The target is an SCP2 domain-containing protein.

Target sequence: MAVSSPKEFMETVLPGKLLPEKLAGLDLTLQFSITGEKGGEWVLIIKDNKAEIKAGTVENPKITLKMKDEDYLKLVNGELSGQKAFMSGKLKFKGDMNTGIKLQKLGII

Starting nanobody, numbered sequentially like the target: QVQLQESGGGLVQAGGSLRLSCAASGSITDDDVVGWYRQAPGKQREFVAISLKTRTHYAGSVKGRFTISRDNAKNTVYLQMNSLEPEDTAVYYCNVEKRPRQYWGQGTQVTVSA

Predicted complex (target, then binder):
């Protein structure tokens, strides 16, 4: 089932993927900055085996991810892998690379 | 379907060097992402190096000591490991992404003694 917008993924799809058993050992704040007409800003907070995603920005996020809306849709729909996006320059990532890879393998980003 | 086979692992003393090879049963092209990952006992698999076309990226812990390279004509990926430290001890896995699939080898053991 393909996601049609970043907002749909962030607000409707991603919350269902944030299962407590997948969050063990994670303590982080991730800022999503999605550019383009369907873009926006979202913050994912993971703490105490709980996750919250909300629209907006946060100061000093531990991790940032920046992508164009079209590329982000390819990423979340499985048409573009995170490592290909990163190596081709479509995904701008600041933070621990192993944490980023873990988040992608868990379906969080 | 591509199969990957790593080789070149072994026991080496700290400060030494090893060169890992990863032979692919199919073609490797410039559009394929190639990489190396490693897993130490009791730890999660971690990123070591990846390459796409002329671009490379390394984990901070190995930057300056390890070099990923490839020879597409031989369908082979390499990892040159210099100045090895005991903390580099792990099973090293080759990874090739050929859209949309990823392929993994079975791994090769690298053990670095003090």
């Amino acid at each position: 089932m393909a996601v049609s917008s970043p907002k749909e993924f962030m607000e409707t799809v991603l919350p269902g993927k944030l299962l407590p058993e997948k969050l063990a050992g994670l303590d982080l704040t991730l800022q999503f900055s999605i550019t383009g007409e369907k873009g926006g800003e979202w913050v994912l907070i993971i703490k105490d085996n709980k996750a919250e995603i909300k629209a907006g920005t946060v100061e000093n996020p531990k991790i940032t991810l920046k992508m164009k809306d079209e590329d982000y849709l390819k990423l979340v729909n499985g048409e573009l892998s995170g490592q290909k996006a990163f190596m081709s320059g479509k995904l701008k990532f600041k933070g621990d690379m192993n944490t980023g890879i873990k988040l992608q393998k868990l379906g969080i980003i | 379907q591509v199969q990957l086979q790593e080789s070149g692992g072994g026991l080496v003393q700290a400060g030494g060097s090893l060169r890992l090879s990863c032979a692919a049963s199919g073609s490797i092209t410039d559009d394929d992402v190639v990489g190396w990952y490693r897993q130490a006992p009791g730890k999660q698999r971690e990123f070591v190096a990846i390459s796409l076309k002329t671009r490379t990226h390394y984990a901070g812990s190995v930057k300056g000591r390890f070099t990923i390279s490839r020879d597409n004509a031989k369908n082979t990926v390499y990892l040159q490991m210099n100045s090895l430290e005991p903390e580099d001890t792990a099973v090293y896995y080759c990874n090739v992404e050929k859209r949309p699939r990823q392929y993994w080898g079975q791994g090769t053991q690298v053990t670095v003694s003090a």

All structures and binding effects here are model predictions, so experiments could show something different.

What happens when the binder takes the swaps V33→L and N95→G? The design underperforms the start in silico. V33, in CDR1, originally packs against the target's Q83 and K84, while N95 in CDR3 only grazes Q83. The variant has no reliable pose, so crowding by leucine and loosening by glycine both remain possible explanations. The start stays the running best.

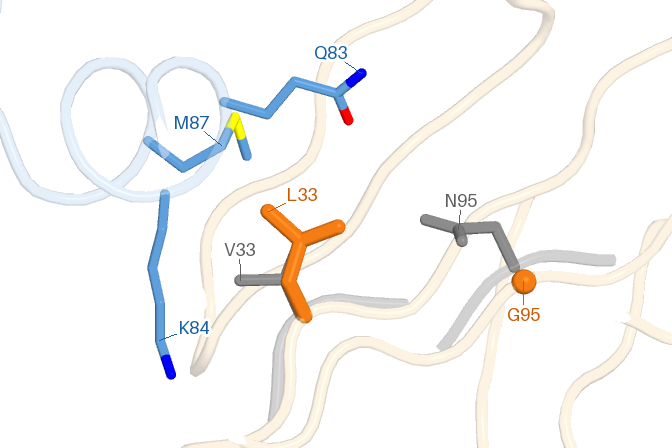
V33→L and N95→G near target Q83, K84 and M87, with old side chains gray, new ones orange and target residues blue. These views use one predicted model apiece and draw its polar contacts as dashes; the description keeps to bonds found in a majority of the models.

How does the binder fare with D31→Q and T56→L? It is a poorer predicted binder, and both swaps are dropped. D31 in CDR1 hydrogen-bonds through its backbone to target K84, and T56 in CDR2 brushes target M87. Glutamine removes a negative charge near a lysine, which may matter, but no dependable pose emerges to confirm it.

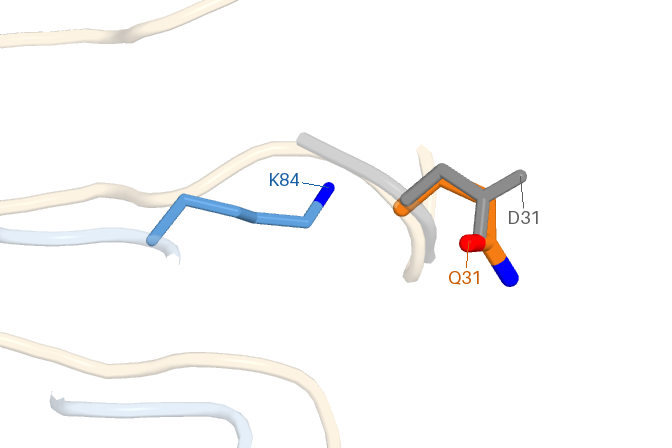
D31→Q beside target K84.

What do L52→G and E97→K do together? They are computed to be strongly unfavorable, so the start is retained. L52 in CDR2 rests on the target's M87 and S88, and E97 in CDR3 hydrogen-bonds to its S81 and Q83. The new placement is uncertain, but glycine removes a packing side chain and lysine reverses a charge near target K84, either of which could be costly.

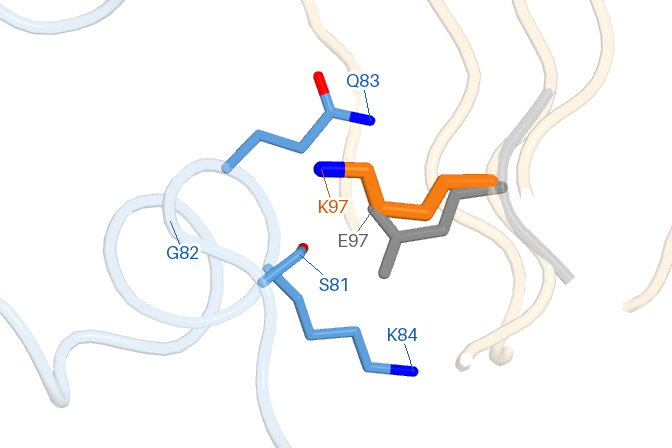
E97→K laid onto the earlier pose, with target S81, Q83 and K84.

Suppose the binder carries V33→W and R55→T instead? The pair is predicted to destabilize the complex severely and is discarded. R55 in CDR2 hydrogen-bonds to the backbone of target M87 and S88 and packs on M87. Threonine probably cannot reach that far, and tryptophan may overfill the space valine occupies, though neither can be checked without a trustworthy pose.

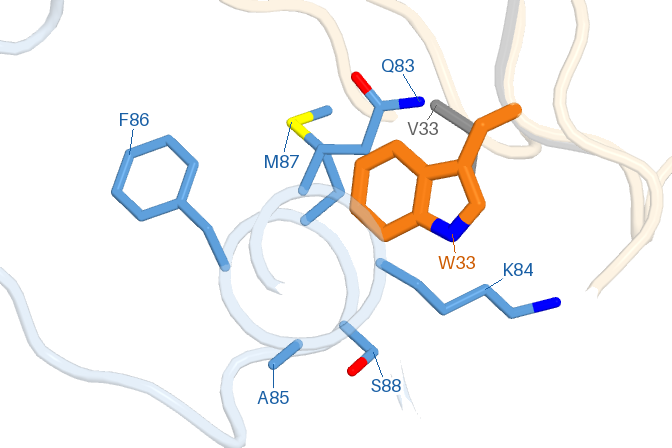
V33→W laid onto the earlier pose, with target Q83, K84 and M87.

What is the effect of R55→G with R99→K? This design falls far below the start in silico and cannot be placed with confidence. Binder R99, in CDR3, has no lasting target contact, and lysine preserves its charge. Losing the R55 side chain, with its bonds to the target backbone, is therefore the likelier cause, although it is not tested alone.

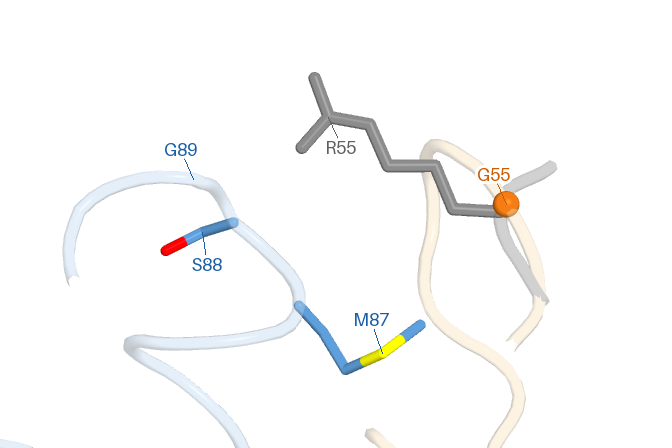
R55→G laid onto the earlier pose, with target M87, S88 and G89.

How do V33→H and I50→Y compare with the start? They are predicted to be very harmful and are not kept. I50 in CDR2 packs on target M87, close to where V33 meets Q83 and K84. Two rings with polar groups may be hard to fit here together, but the model settles on no pose and neither swap can be singled out.

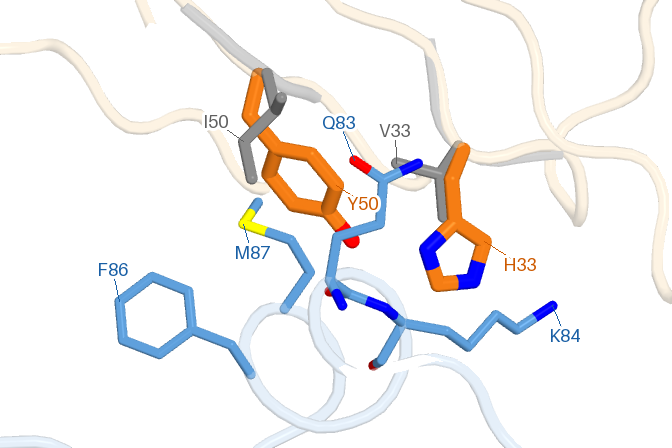
I50→Y and V33→H laid onto the earlier pose, with target Q83, K84, F86 and M87.

What follows from V33→I and N95→D? The result is a much poorer predicted binder, leaving the start in place. Isoleucine adds only one carbon against the target's Q83 and K84, while aspartate puts a charge where asparagine skims Q83. With no reliable pose, the contacts do not explain so large a drop.

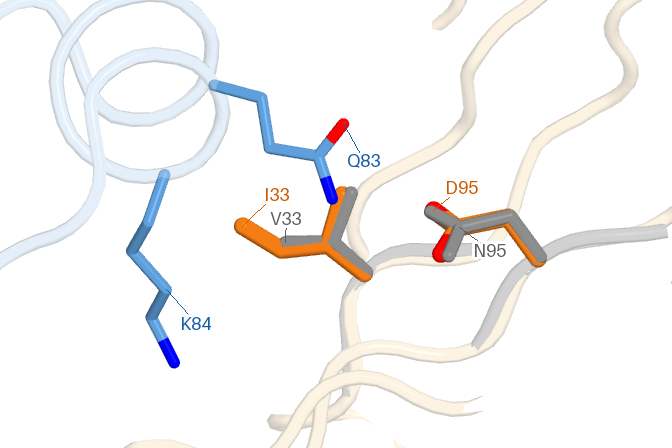
V33→I and N95→D laid onto the earlier pose, with target Q83 and K84.

What happens with E97→D and P100→L, both in CDR3? The design outperforms the start in silico and becomes the running best. The shorter D97 keeps the hydrogen bond to target S81 but gives up the one to Q83, and binder H57 stops packing on M87. Where proline makes no stable contact, L100 lies against the target's loop residues E79 and L80. That added packing plausibly outweighs the losses.

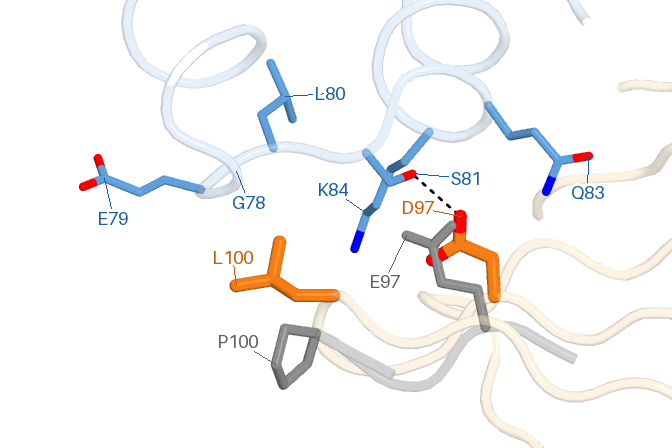
E97→D and P100→L with target E79, L80, S81 and Q83.

How does this new running best respond to D31→W and L100→Y? The swaps are computed to be unfavorable and are set aside. W31 preserves the backbone bond to target K84, Y100 still packs on E79 and L80, and binder R55 gains packing on M87. These contacts do not account for the decline, though they show that the larger rings reach no new partners.

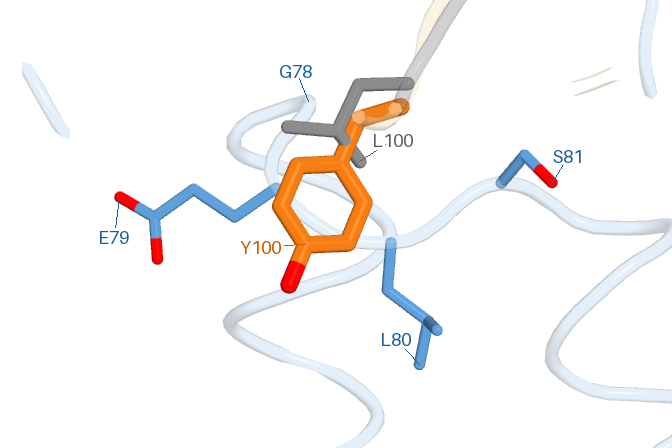
L100→Y with target E79 and L80.

What do I50→W and L52→Y do in CDR2? They are predicted to stabilize the complex greatly, and join D97 and L100 in the running best. Isoleucine touches only target M87, whereas W50 spreads across Q83, F86, M87, M97 and I101. Y52 keeps leucine's contacts with M87 and S88 and adds K84. Elsewhere in the binder, D31 gains a salt bridge to K84, V33 and H57 pack on M87, and Y37 loses contact with I101. Broad aromatic faces appear to suit this largely nonpolar helical surface, though the swaps share the credit.

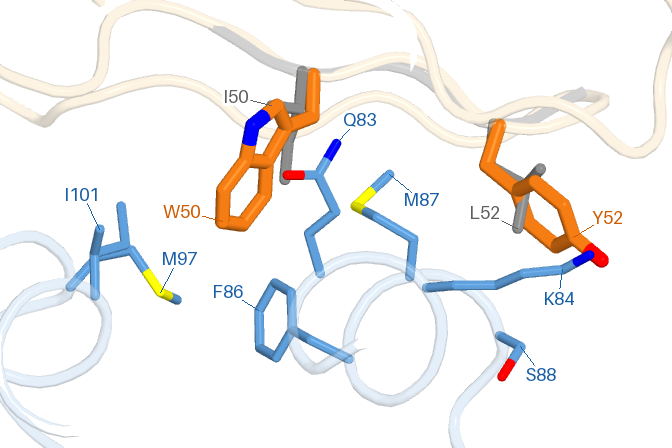
I50→W and L52→Y with target Q83, K84, F86, M87, S88, M97 and I101.

On that background, what comes of D31→N and R55→V? The design underperforms badly in silico and is dropped. Asparagine lacks the charge for the salt bridge to target K84, and valine's side chain cannot hydrogen-bond to the backbone of M87 and S88. No firm pose is found, as with the other short replacements for R55.

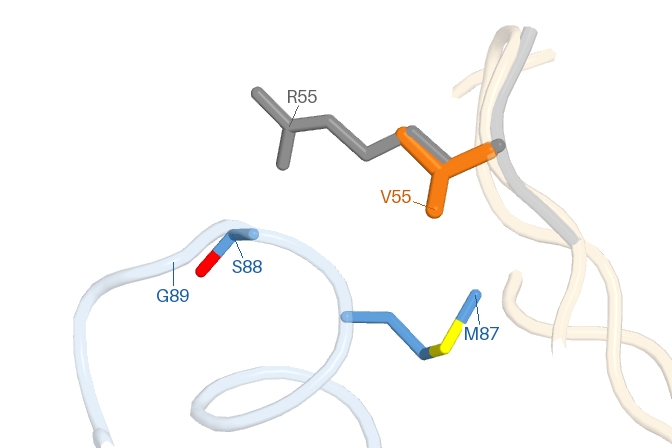
R55→V laid onto the earlier pose, with target M87, S88 and G89.

What about D31→E with Y52→R? The combination is computed to be highly unfavorable, and the running best stands. Glutamate keeps the charge that pairs with target K84 but lengthens its tether. Arginine replaces a ring lying on K84, M87 and S88 with a positive group that could repel the lysine. This is only an inference, since the variant's position is unresolved.

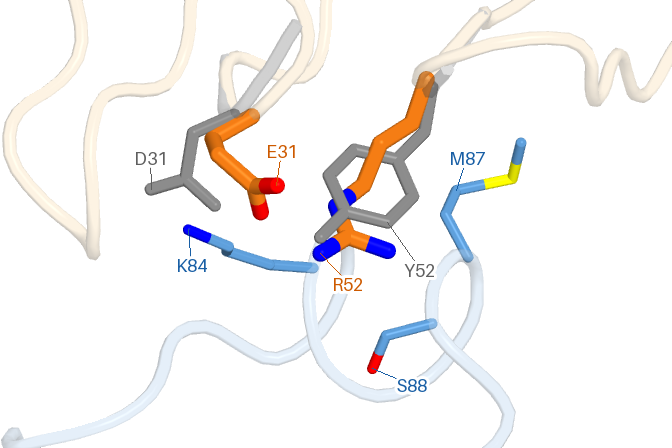
Y52→R and D31→E laid onto the earlier pose, with target K84, M87 and S88.

How do W50→L and R55→M affect the complex? They are predicted to destabilize it and are not carried forward. L50 touches only target M87, giving up the rest of tryptophan's patch, while M55 trades the backbone hydrogen bonds for packing on M87. Binder contacts shift elsewhere too: Y37 regains I101, L100 reaches S81, V33 leaves M87, and D97 bonds to Q83 instead of packing on it. Those adjustments seem too small to offset the losses in CDR2.

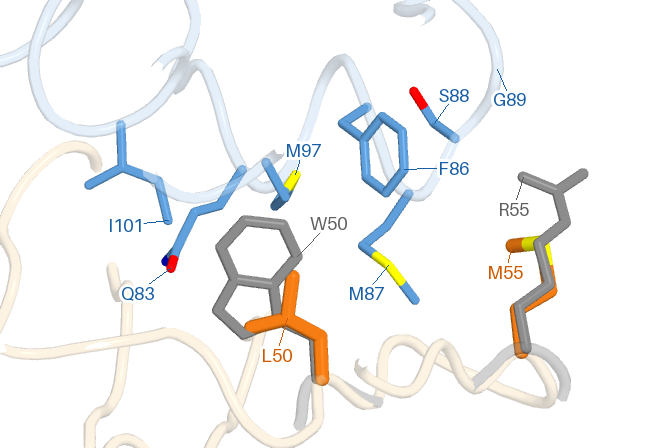
W50→L and R55→M with target Q83, F86, M87, S88, M97 and I101.

What happens if the binder takes H57→Q and D97→W? It becomes a far poorer predicted binder, so neither swap stays. H57 in CDR2 packs on the target's F86 and M87, while D97 bonds to S81 and rests on Q83. Glutamine gives up a flat ring, and tryptophan may be too bulky for a polar site, but there is no credible pose to separate these effects.

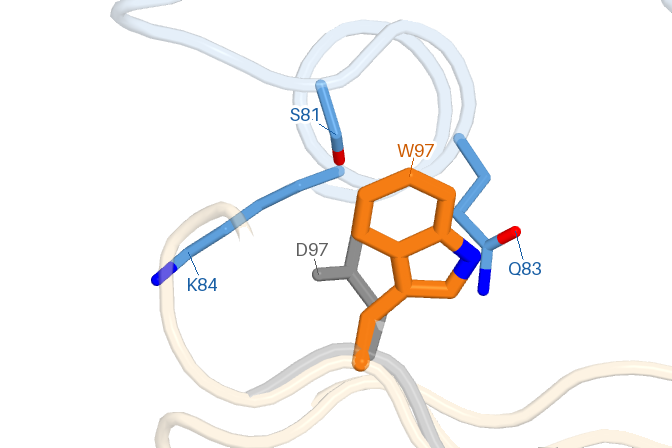
D97→W laid onto the earlier pose, with target S81, Q83 and K84.

What is the effect of D31→E with the reversal L100→P? The pair is predicted to be harmful and is rejected. E31 keeps the backbone bond to target K84 but loses the salt bridge, and proline forfeits the packing on E79 and L80, which fits a useful role for leucine. Since E31 allows a pose here, Y52→R looks the likelier reason that the earlier E31 design has none.

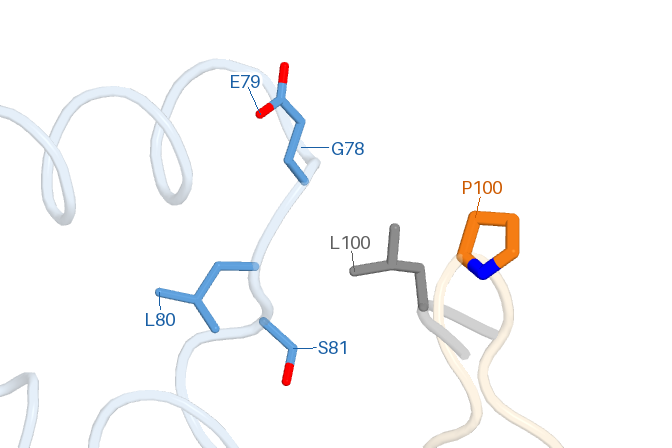
L100→P with target E79, L80 and S81.

How does the design fare with L100→Y and Q102→N in CDR3? It underperforms the running best in silico, which stays unchanged. Y100 lies on target G78 and E79, leaving L80. Q102 skims S81 and Q83, and the shorter asparagine skims only Q83. Binder D97 gains a bond to Q83, while R55 loses its bond to the S88 backbone. Both designs with Y100 fall behind, suggesting that leucine fits this loop better.

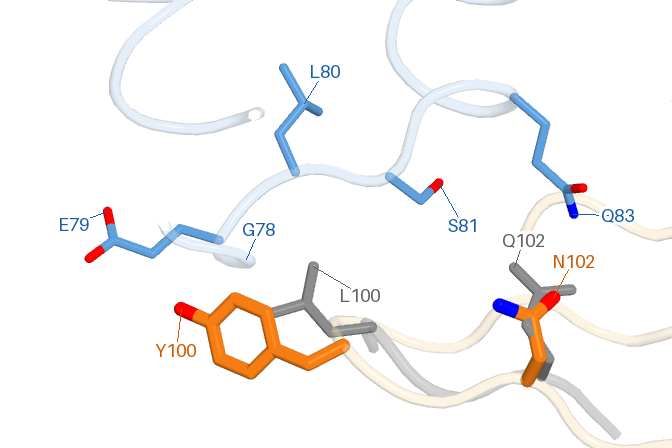
L100→Y and Q102→N with target G78, E79, L80, S81 and Q83.

What do D97→I and L100→Q bring? They are computed to be unfavorable and are left out. I97 still packs on target Q83 but cannot hydrogen-bond to S81, and Q100 retains E79 while losing L80. Binder V33 also leaves M87, and N95 loses a hydrogen bond to Q83. The target loop seems to prefer a polar partner at binder position 97 and a nonpolar one at 100.

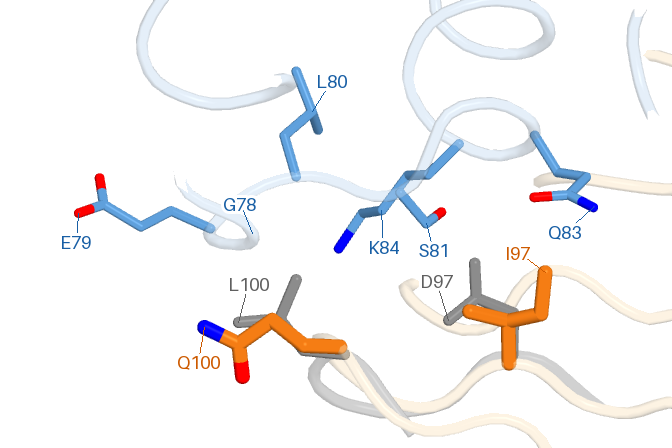
L100→Q and D97→I with target E79, L80, S81 and Q83.

What results from D31→S and Y52→F? Together they are predicted to be harmless, with no clear gain, so the running best is retained. S31 keeps the backbone bond to target K84 without the salt bridge, and F52 covers K84, M87 and S88 as tyrosine does. Unless the swaps offset each other, both the charge at 31 and the hydroxyl at 52 appear dispensable.

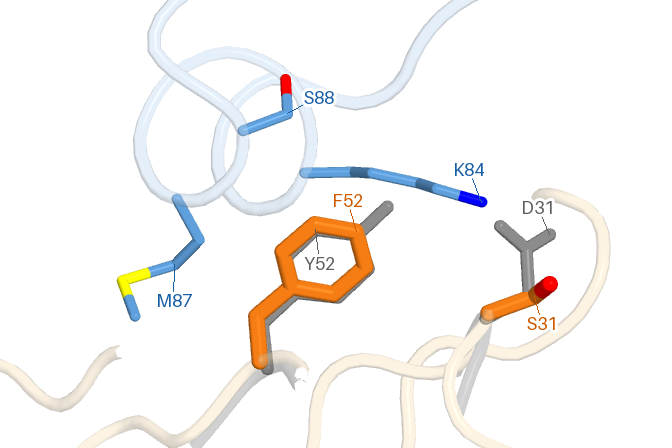
Y52→F and D31→S with target K84, M87 and S88.

The best design overall carries I50→W, L52→Y, E97→D and P100→L. It is a far better predicted binder than the start, with a confidently modelled interface.

Final sequence: QVQLQESGGGLVQAGGSLRLSCAASGSITDDDVVGWYRQAPGKQREFVAWSYKTRTHYAGSVKGRFTISRDNAKNTVYLQMNSLEPEDTAVYYCNVDKRLRQYWGQGTQVTVSA

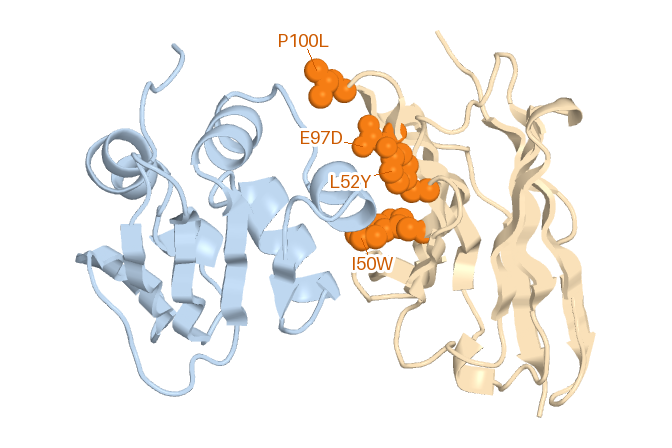
The whole final complex, with the target pale blue, the binder pale orange and side chains that differ from the start as orange spheres.

For this target, the predictions favor aromatic coverage of the helical surface around M87. In the binder, that means tryptophan at 50 reaching target F86, M97 and I101, and tyrosine or phenylalanine at 52 lying on K84, M87 and S88. They also favor keeping R55 for its bonds to the target backbone, a compact valine at 33 and the H57 ring. In CDR3, aspartate at 97 suits target S81, and leucine at 100 suits E79 and L80. Binder position 31 bonds through its backbone and tolerates serine. Framework residues Y37 and F47, never varied, complete the interface at target Q83, M97, N98 and I101.

The swaps to avoid, judging only from paired changes, are larger residues at binder position 33, short ones at 55, glycine or arginine at 52, positive or bulky nonpolar side chains at 97, and tyrosine, glutamine or proline at 100.